# Substitutions in a minibinder against a DUF4258 protein

The target is a DUF4258 domain-containing protein from Actinomycetota.

Target sequence: MTADYNFTVAGLRRVLSRDLSPAAVWQVLGSDRRVIRRADPYVLVIGISDTGDYLAVLVQPAGEDDGEDLGWDVVDARPLDEQEREAFNKITGRTP

Starting binder: SEEVERILRILARDFIELVERYPIDDERYRERIRKLLSPFYAVLKEEGMSEEAVKKLAEIFDSLLDIYAEEKAREEAEEAQ

Predicted complex (target, then binder):
């Protein structure tokens, strides 16, 4: 069972303002090759979309409703710069 | 407006990618796609798209989702024969 991710309106607006594809963000969040970093209350999910875009996706817990986990809010995303892509490839064993 | 047009192009592209990539003959995935589209409608309204136009847009994407799901189910039935 995969985690449930939903954009906040503000998060979607930020992603669109960077001319990024929300579908690509979704692909990164579902990727097998992800680097996860915690920065309470946020989690940073770094990965590659199906079209090869390296993205850092910022999520936070959406909370609960009536005992049910509401999953994660996507609050921001951005592309990686060259040094960040190189570091990601080294950590994950990916070649360009 | 120019911003509305840009957002609509992204929405249309993403919608097509989602319906092609995911098993949308499964209602669970159709519901997830509707949830992904919902904040787009909010942003479009904030950028000046009228409430009526946004309602029509939502109805169009909902209908398209059903059409694509039906087509996918038909293709899978043919492959199983």
């Amino acid at each position: 069972m995969t985690a449930d991710y939903n954009f906040t309106v503000a998060g979607l607006r930020r992603v669109l303002s960077r001319d990024l594809s929300p579908a690509a963000v979704w692909q990164v969040l579902g990727s097998d090759r992800r680097v996860i970093r915690r920065a309470d209350p946020y989690v940073l999910v770094i990965g590659i979309s199906d079209t090869g875009d390296y993205l850092a996706v910022l999520v936070q817990p959406a909370g609960e409703d009536d005992g049910e986990d509401l999953g994660w809010d996507v609050v921001d995303a951005r592309p990686l710069d060259e040094q960040e892509r190189e570091a990601f490839n080294k950590i994950t064993g990916r070649t360009p | 407006s120019e911003e509305v047009e840009r957002i609509l192009r992204i929405l249309a592209r993403d919608f097509i990618e989602l319906v092609e990539r995911y098993p949308i003959d499964d209602e669970r995935y159709r519901e997830r796609i509707r949830k992904l589209l919902s904040p787009f409608y909010a942003v479009l309204k904030e950028e000046g798209m009228s409430e009526e136009a946004v309602k029509k847009l939502a109805e169009i994407f909902d209908s398209l989702l059903d059409i694509y799901a039906e087509e996918k189910a038909r293709e899978e039935a043919e492959e199983a024969q």

All structures and outcomes here come from computation rather than measurement.

## The two binding helices

The takeaway for R32Q, in helix 2, is that predicted binding holds steady. Binder Arg32 only grazes target Thr2, whereas Gln32 rests against target Trp26. Elsewhere, binder Val43 gains contact with target Arg13 as binder Ala42 loses target Val9. The starting design remains the parent, meaning the best so far.

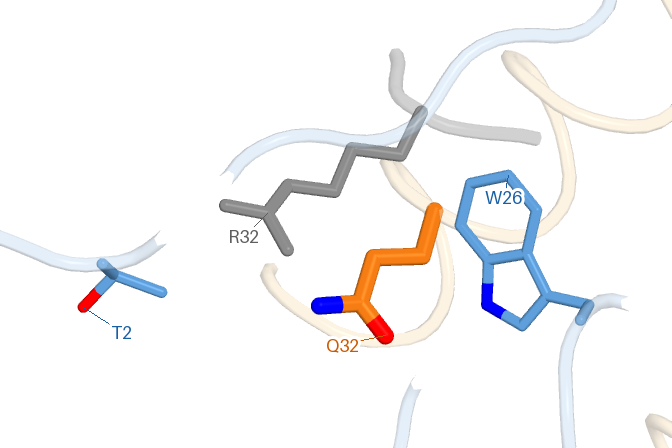
R32Q near target Thr2 and Trp26, with the old side chain gray, the new one orange and target residues blue. Each close-up shows one of several predicted models, with close polar atoms joined by dashes; the text goes by what most predictions agree on, which may be fewer bonds.

When R6F and L36I are introduced into the parent, predicted binding is greatly weakened. In helix 1, binder Arg6 normally hydrogen-bonds to the backbone of target Leu16 and forms a salt bridge with target Asp19, while binder Leu36 lies against target Trp26. The mutant cannot be placed reliably on the target, so its new contacts are unknown.

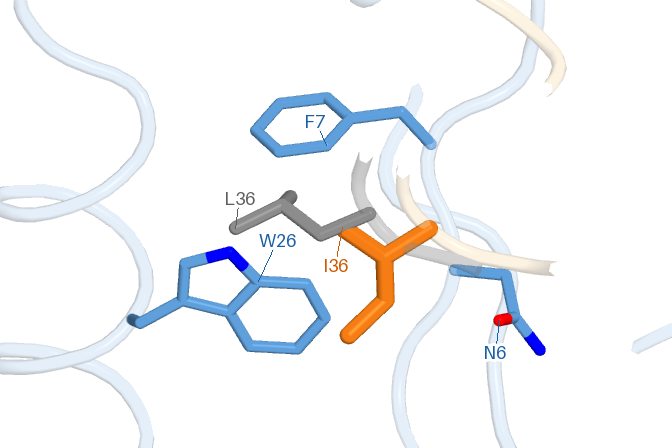
L36I with target Asn6, Phe7 and Trp26.

For the binder carrying R6F alone, the modelled association is disfavored relative to the parent, again with no dependable structure. Phenylalanine can supply neither arginine's hydrogen bond nor its charge. The drop is smaller than in the double mutant, suggesting that L36I adds to the damage there.

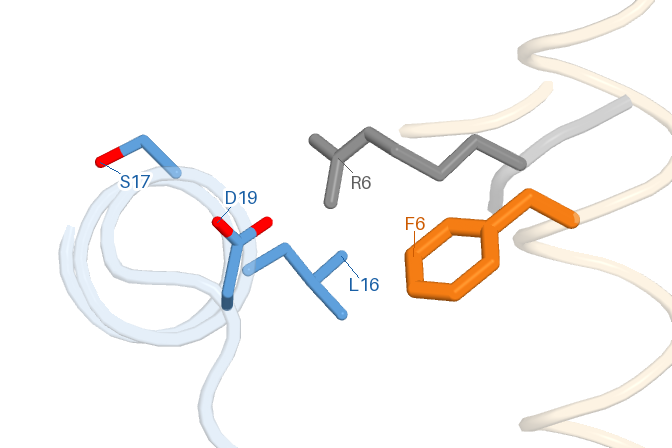
R6F with target Leu16, Ser17 and Asp19.

If E17D were made in helix 1, binding would be expected to stay about the same. Binder Glu17 skims target Ala23 and Gln27. The shorter Asp17 keeps the charge and hydrogen-bonds to Gln27, but this brings no clear benefit and is not kept.

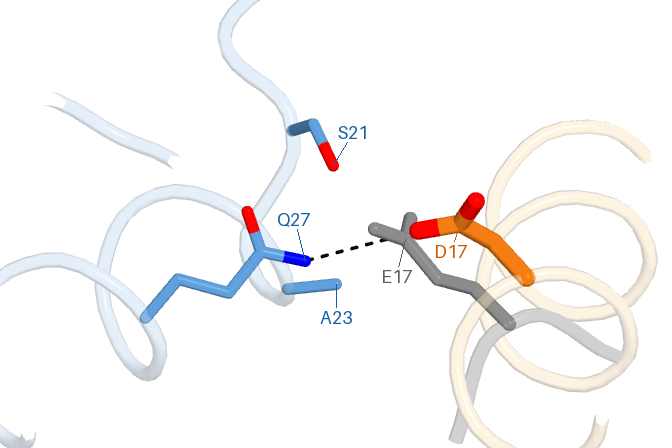
E17D with target Ser21, Ala23 and Gln27.

With R6L engineered in, the target is predicted to find the binder a looser partner. The complex is uncertain, but leucine, like phenylalanine, cannot reproduce arginine's polar bonds to target Leu16 and Asp19. Hydrophobic bulk of either shape seems a poor replacement.

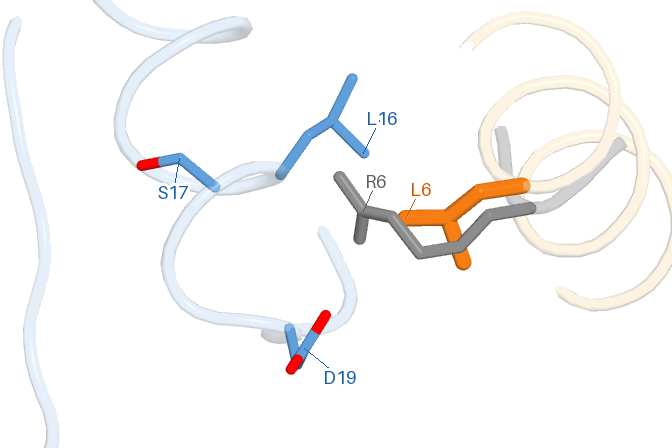
R6L with target Leu16, Ser17 and Asp19.

## Helix 2 and the patch around target Leu12

For F40L, the verdict is that predicted binding deteriorates. Binder Phe40 sits against target Leu12 and Pro22, and the mutant has no trustworthy bound arrangement. Leucine is also hydrophobic, so the ring's size or flat shape may be what this patch needs.

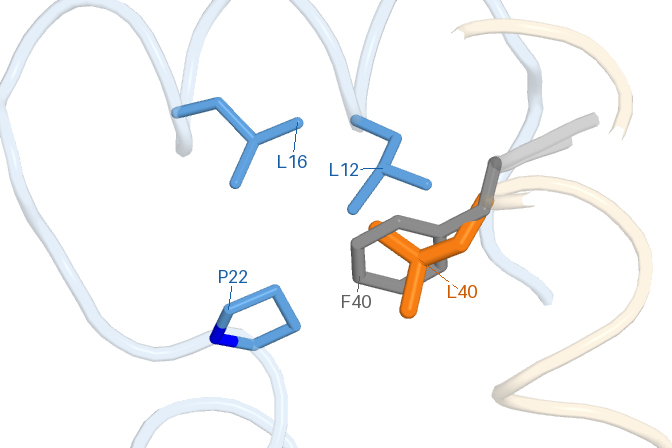
F40L with target Leu12, Leu16 and Pro22.

When P39A enters the parent, predicted binding is greatly improved, and this mutant becomes the new parent. Binder Pro39 presses against target Phe7, Val9 and Leu12, which Ala39 only brushes. New packing appears elsewhere, with binder Arg21, Leu36 and Val43 meeting target Asp50, Pro22 and Arg13, respectively.

Proline lacks the backbone amide hydrogen that helices use for bonding, whereas alanine readily forms helices. A more regular helix 2, or simply a smaller side chain, may let the surrounding interface settle closer.

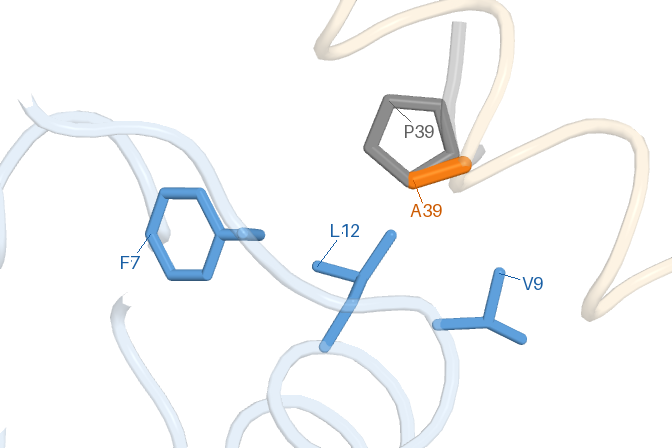
P39A with target Phe7, Val9 and Leu12.

## Helix 2, from the target's N-terminus to Arg13

For the binder carrying E31R and R32Q, the computed association is favored over the parent, and both substitutions are carried forward. Binder position 31 has no lasting target contact before or after. Binder Arg32 lightly touches target Met1, Ala3, Asp4 and Trp26, while Gln32 nestles against Asp4 and Trp26 and hydrogen-bonds to the backbone of target Tyr5.

That bond is a plausible source of the gain, but R32Q alone is neutral in the starting design. It may need Ala39, or Arg31 may contribute indirectly, so neither substitution can take sole credit.

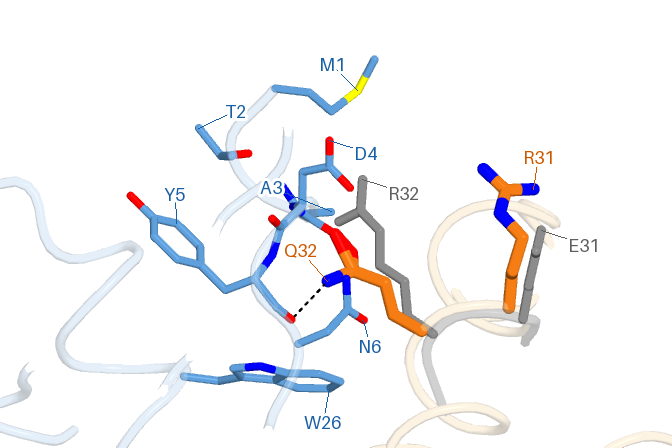
R32Q and E31R with target Met1 through Asn6 and Trp26.

If V43L were made, binding would be compromised, according to the prediction. Binder Val43 contacts target Leu12 and Arg13, and Leu43 also reaches target Val9. However, binder Leu36 and Ala39, which both lie against target Leu12 in this parent, lose that contact, and binder Asp14 loses its packing with target Ala23. The longer side chain may prop the surfaces apart.

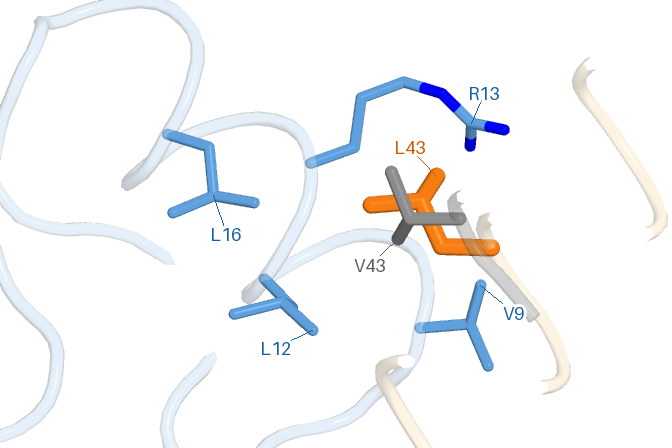
V43L with target Val9, Leu12, Arg13 and Leu16.

If E27P and V43L are built in together, the target is expected to hold the binder more loosely. Binder position 27 makes no stable target contact as either residue. Leu43 again adds target Val9 while binder Leu36 and Ala39 lose target Leu12, so V43L could account for the result by itself.

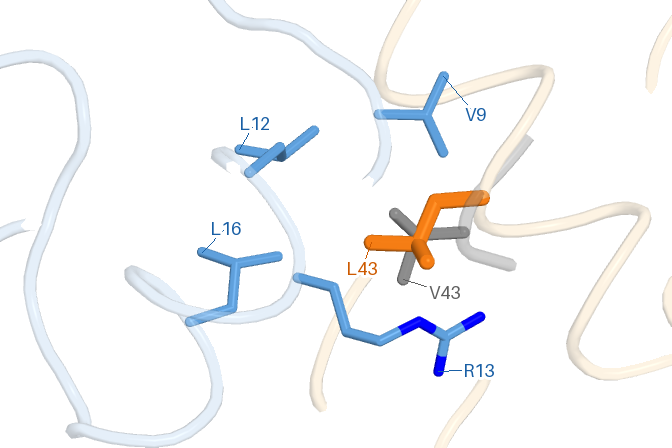
V43L in the double mutant, with target Val9, Leu12, Arg13 and Leu16.

## The periphery and the surface near target Trp26

The takeaway for E20K is that computed binding is about the same, and the parent stays. Neither glutamate nor lysine at this helix 1 position engages the target consistently, which probably explains why reversing the charge is tolerated.

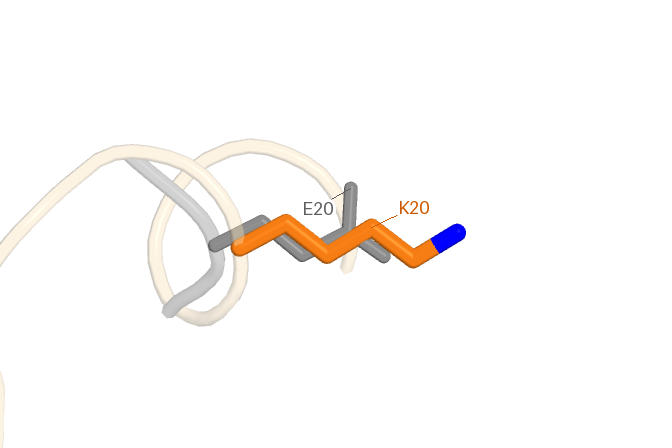
E20K, with no target residue close enough to draw.

When Q32F is introduced, modelled binding is weakened. Binder Phe32 keeps target Trp26 and gains target Phe7, and binder Tyr22 also meets Trp26. The ring gives up glutamine's contact with target Asp4 and its hydrogen bond to the Tyr5 backbone. Extra aromatic packing apparently cannot make up for losing a polar partner for that strand.

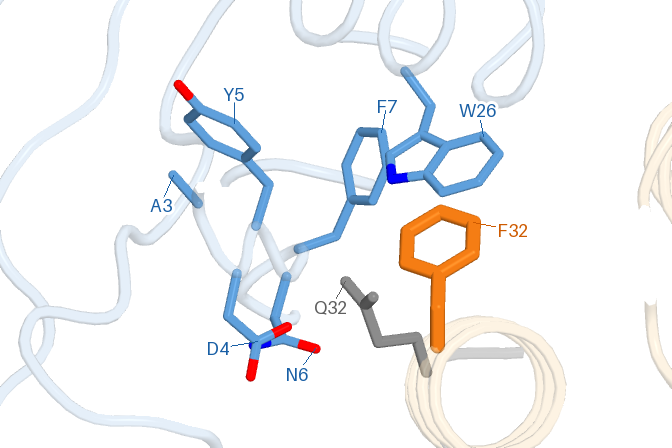
Q32F with target Ala3 through Phe7 and Trp26.

For the binder carrying I16L and A42V, the predicted association is on par with the parent, so neither is kept. Binder position 16, in helix 1, has no persistent target contact either way. In helix 2, Val42 leans on target Val9 as Ala42 does, and its extra bulk finds no new partner.

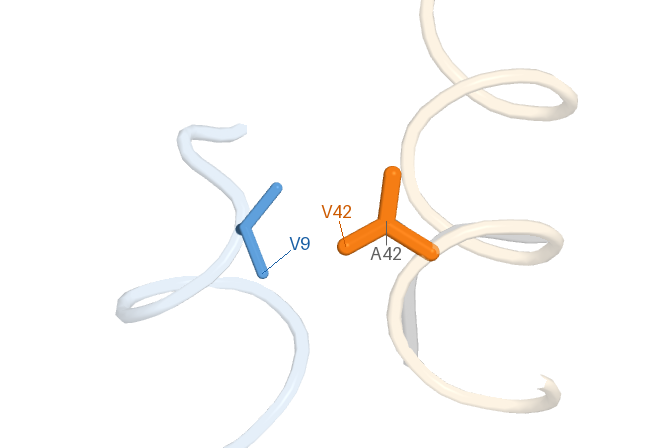
A42V with target Val9.

## Helix 1, along target Leu16 to Gln27

If E17I were made, predicted binding would be essentially untouched. Binder Ile17 keeps glutamate's contact with target Ala23 but loses the hydrogen bond that Glu17 makes to target Gln27 in this parent. Together with E17D, this suggests that the bond matters little. Glu17 stays.

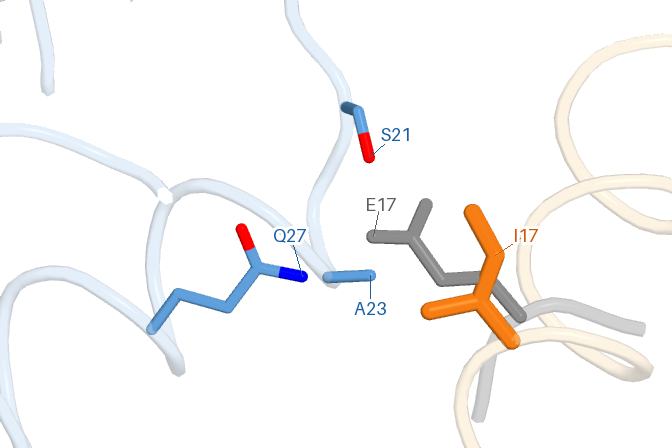
E17I with target Ser21, Ala23 and Gln27.

With I10E and Y29E engineered in, the binder is predicted to be a far looser partner. Binder Glu10 still meets target Leu16, but brings a charge to a hydrophobic contact. In helix 2, Glu29 loses tyrosine's faint contact with target Thr2.

Binder Ile7 also lets go of Leu16, and binder Arg6 and Asp14 lose their hydrogen bonds to the backbones of target Leu16 and Ala23, although Asp14 gains contact with target Pro22. These helix 1 losses point toward I10E, but neither substitution is tested alone.

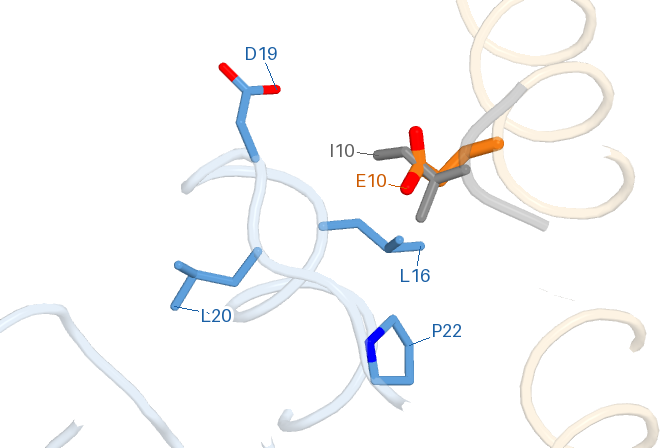
I10E with target Leu16, Asp19, Leu20 and Pro22.

## Helix 2 and the preceding loop

For I33L with V43L, the upshot is that modelled binding deteriorates. Binder position 33 only grazes target Trp26 as either residue. Leu43 retains target Leu12 and Arg13, but binder Ala39 loses Leu12, as in the other V43L mutants. Crowding at position 43 remains the likely cause.

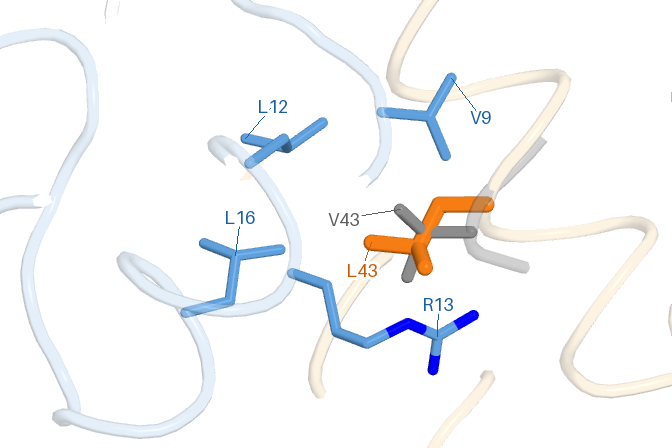
V43L from the pairing with I33L, beside target Val9, Leu12, Arg13 and Leu16.

When D26E and A42V are introduced, predicted binding is left essentially unchanged, and the parent stands. Binder loop position 26 has no sustained target contact with either side chain, and Val42 keeps alanine's contact with target Val9. A salt bridge appears between binder Arg31 and target Asp4, without evident benefit.

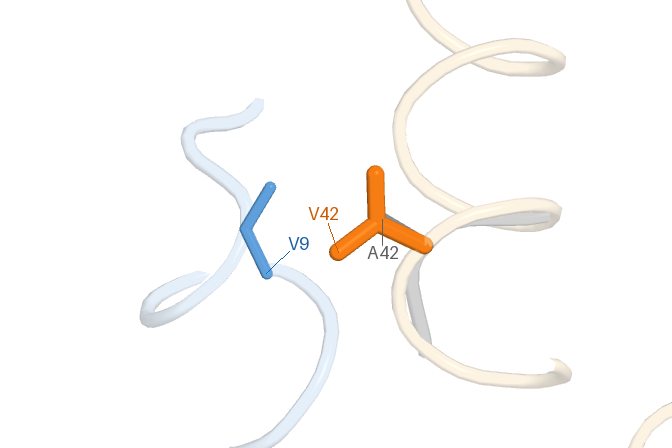
A42V from the pairing with D26E, beside target Val9.

## The whole interface

The best design carries E31R, R32Q and P39A. Its interface is modelled with confidence, and it is predicted to bind far better than the starting design.

Final binder: SEEVERILRILARDFIELVERYPIDDERYRRQIRKLLSAFYAVLKEEGMSEEAVKKLAEIFDSLLDIYAEEKAREEAEEAQ

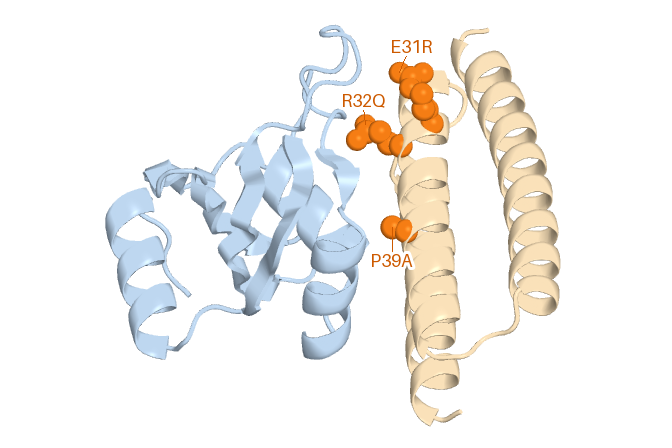
The final complex, with the target pale blue, the binder pale orange and side chains that differ from the start as orange spheres.

On binder helix 1, the predictions favor arginine at position 6, bonding to target Asp19 and the Leu16 backbone, with hydrophobic Ile7 and Ile10 covering the Leu16 side chain. Binder Asp14 hydrogen-bonds to target Ser21 and Ala23, binder Leu18 meets target Trp26, and binder Arg21 pairs with target Asp50, though these positions, like 7, are never varied.

On helix 2, they favor alanine over proline at 39, phenylalanine at 40, compact valine at 43 and probably leucine at 36, all gathered around target Leu12. Glutamine at 32, adopted together with Arg31, supplies a polar partner for the target's Tyr5 backbone. Binder Glu46, also never varied, pairs with target Arg13.

Binder positions 16, 17, 20, 26 and 42 tolerate the substitutions tried, without gain. The predictions argue against hydrophobic replacements for Arg6, phenylalanine at 32, leucine at 40 or 43 and, less certainly, a negative charge at 10.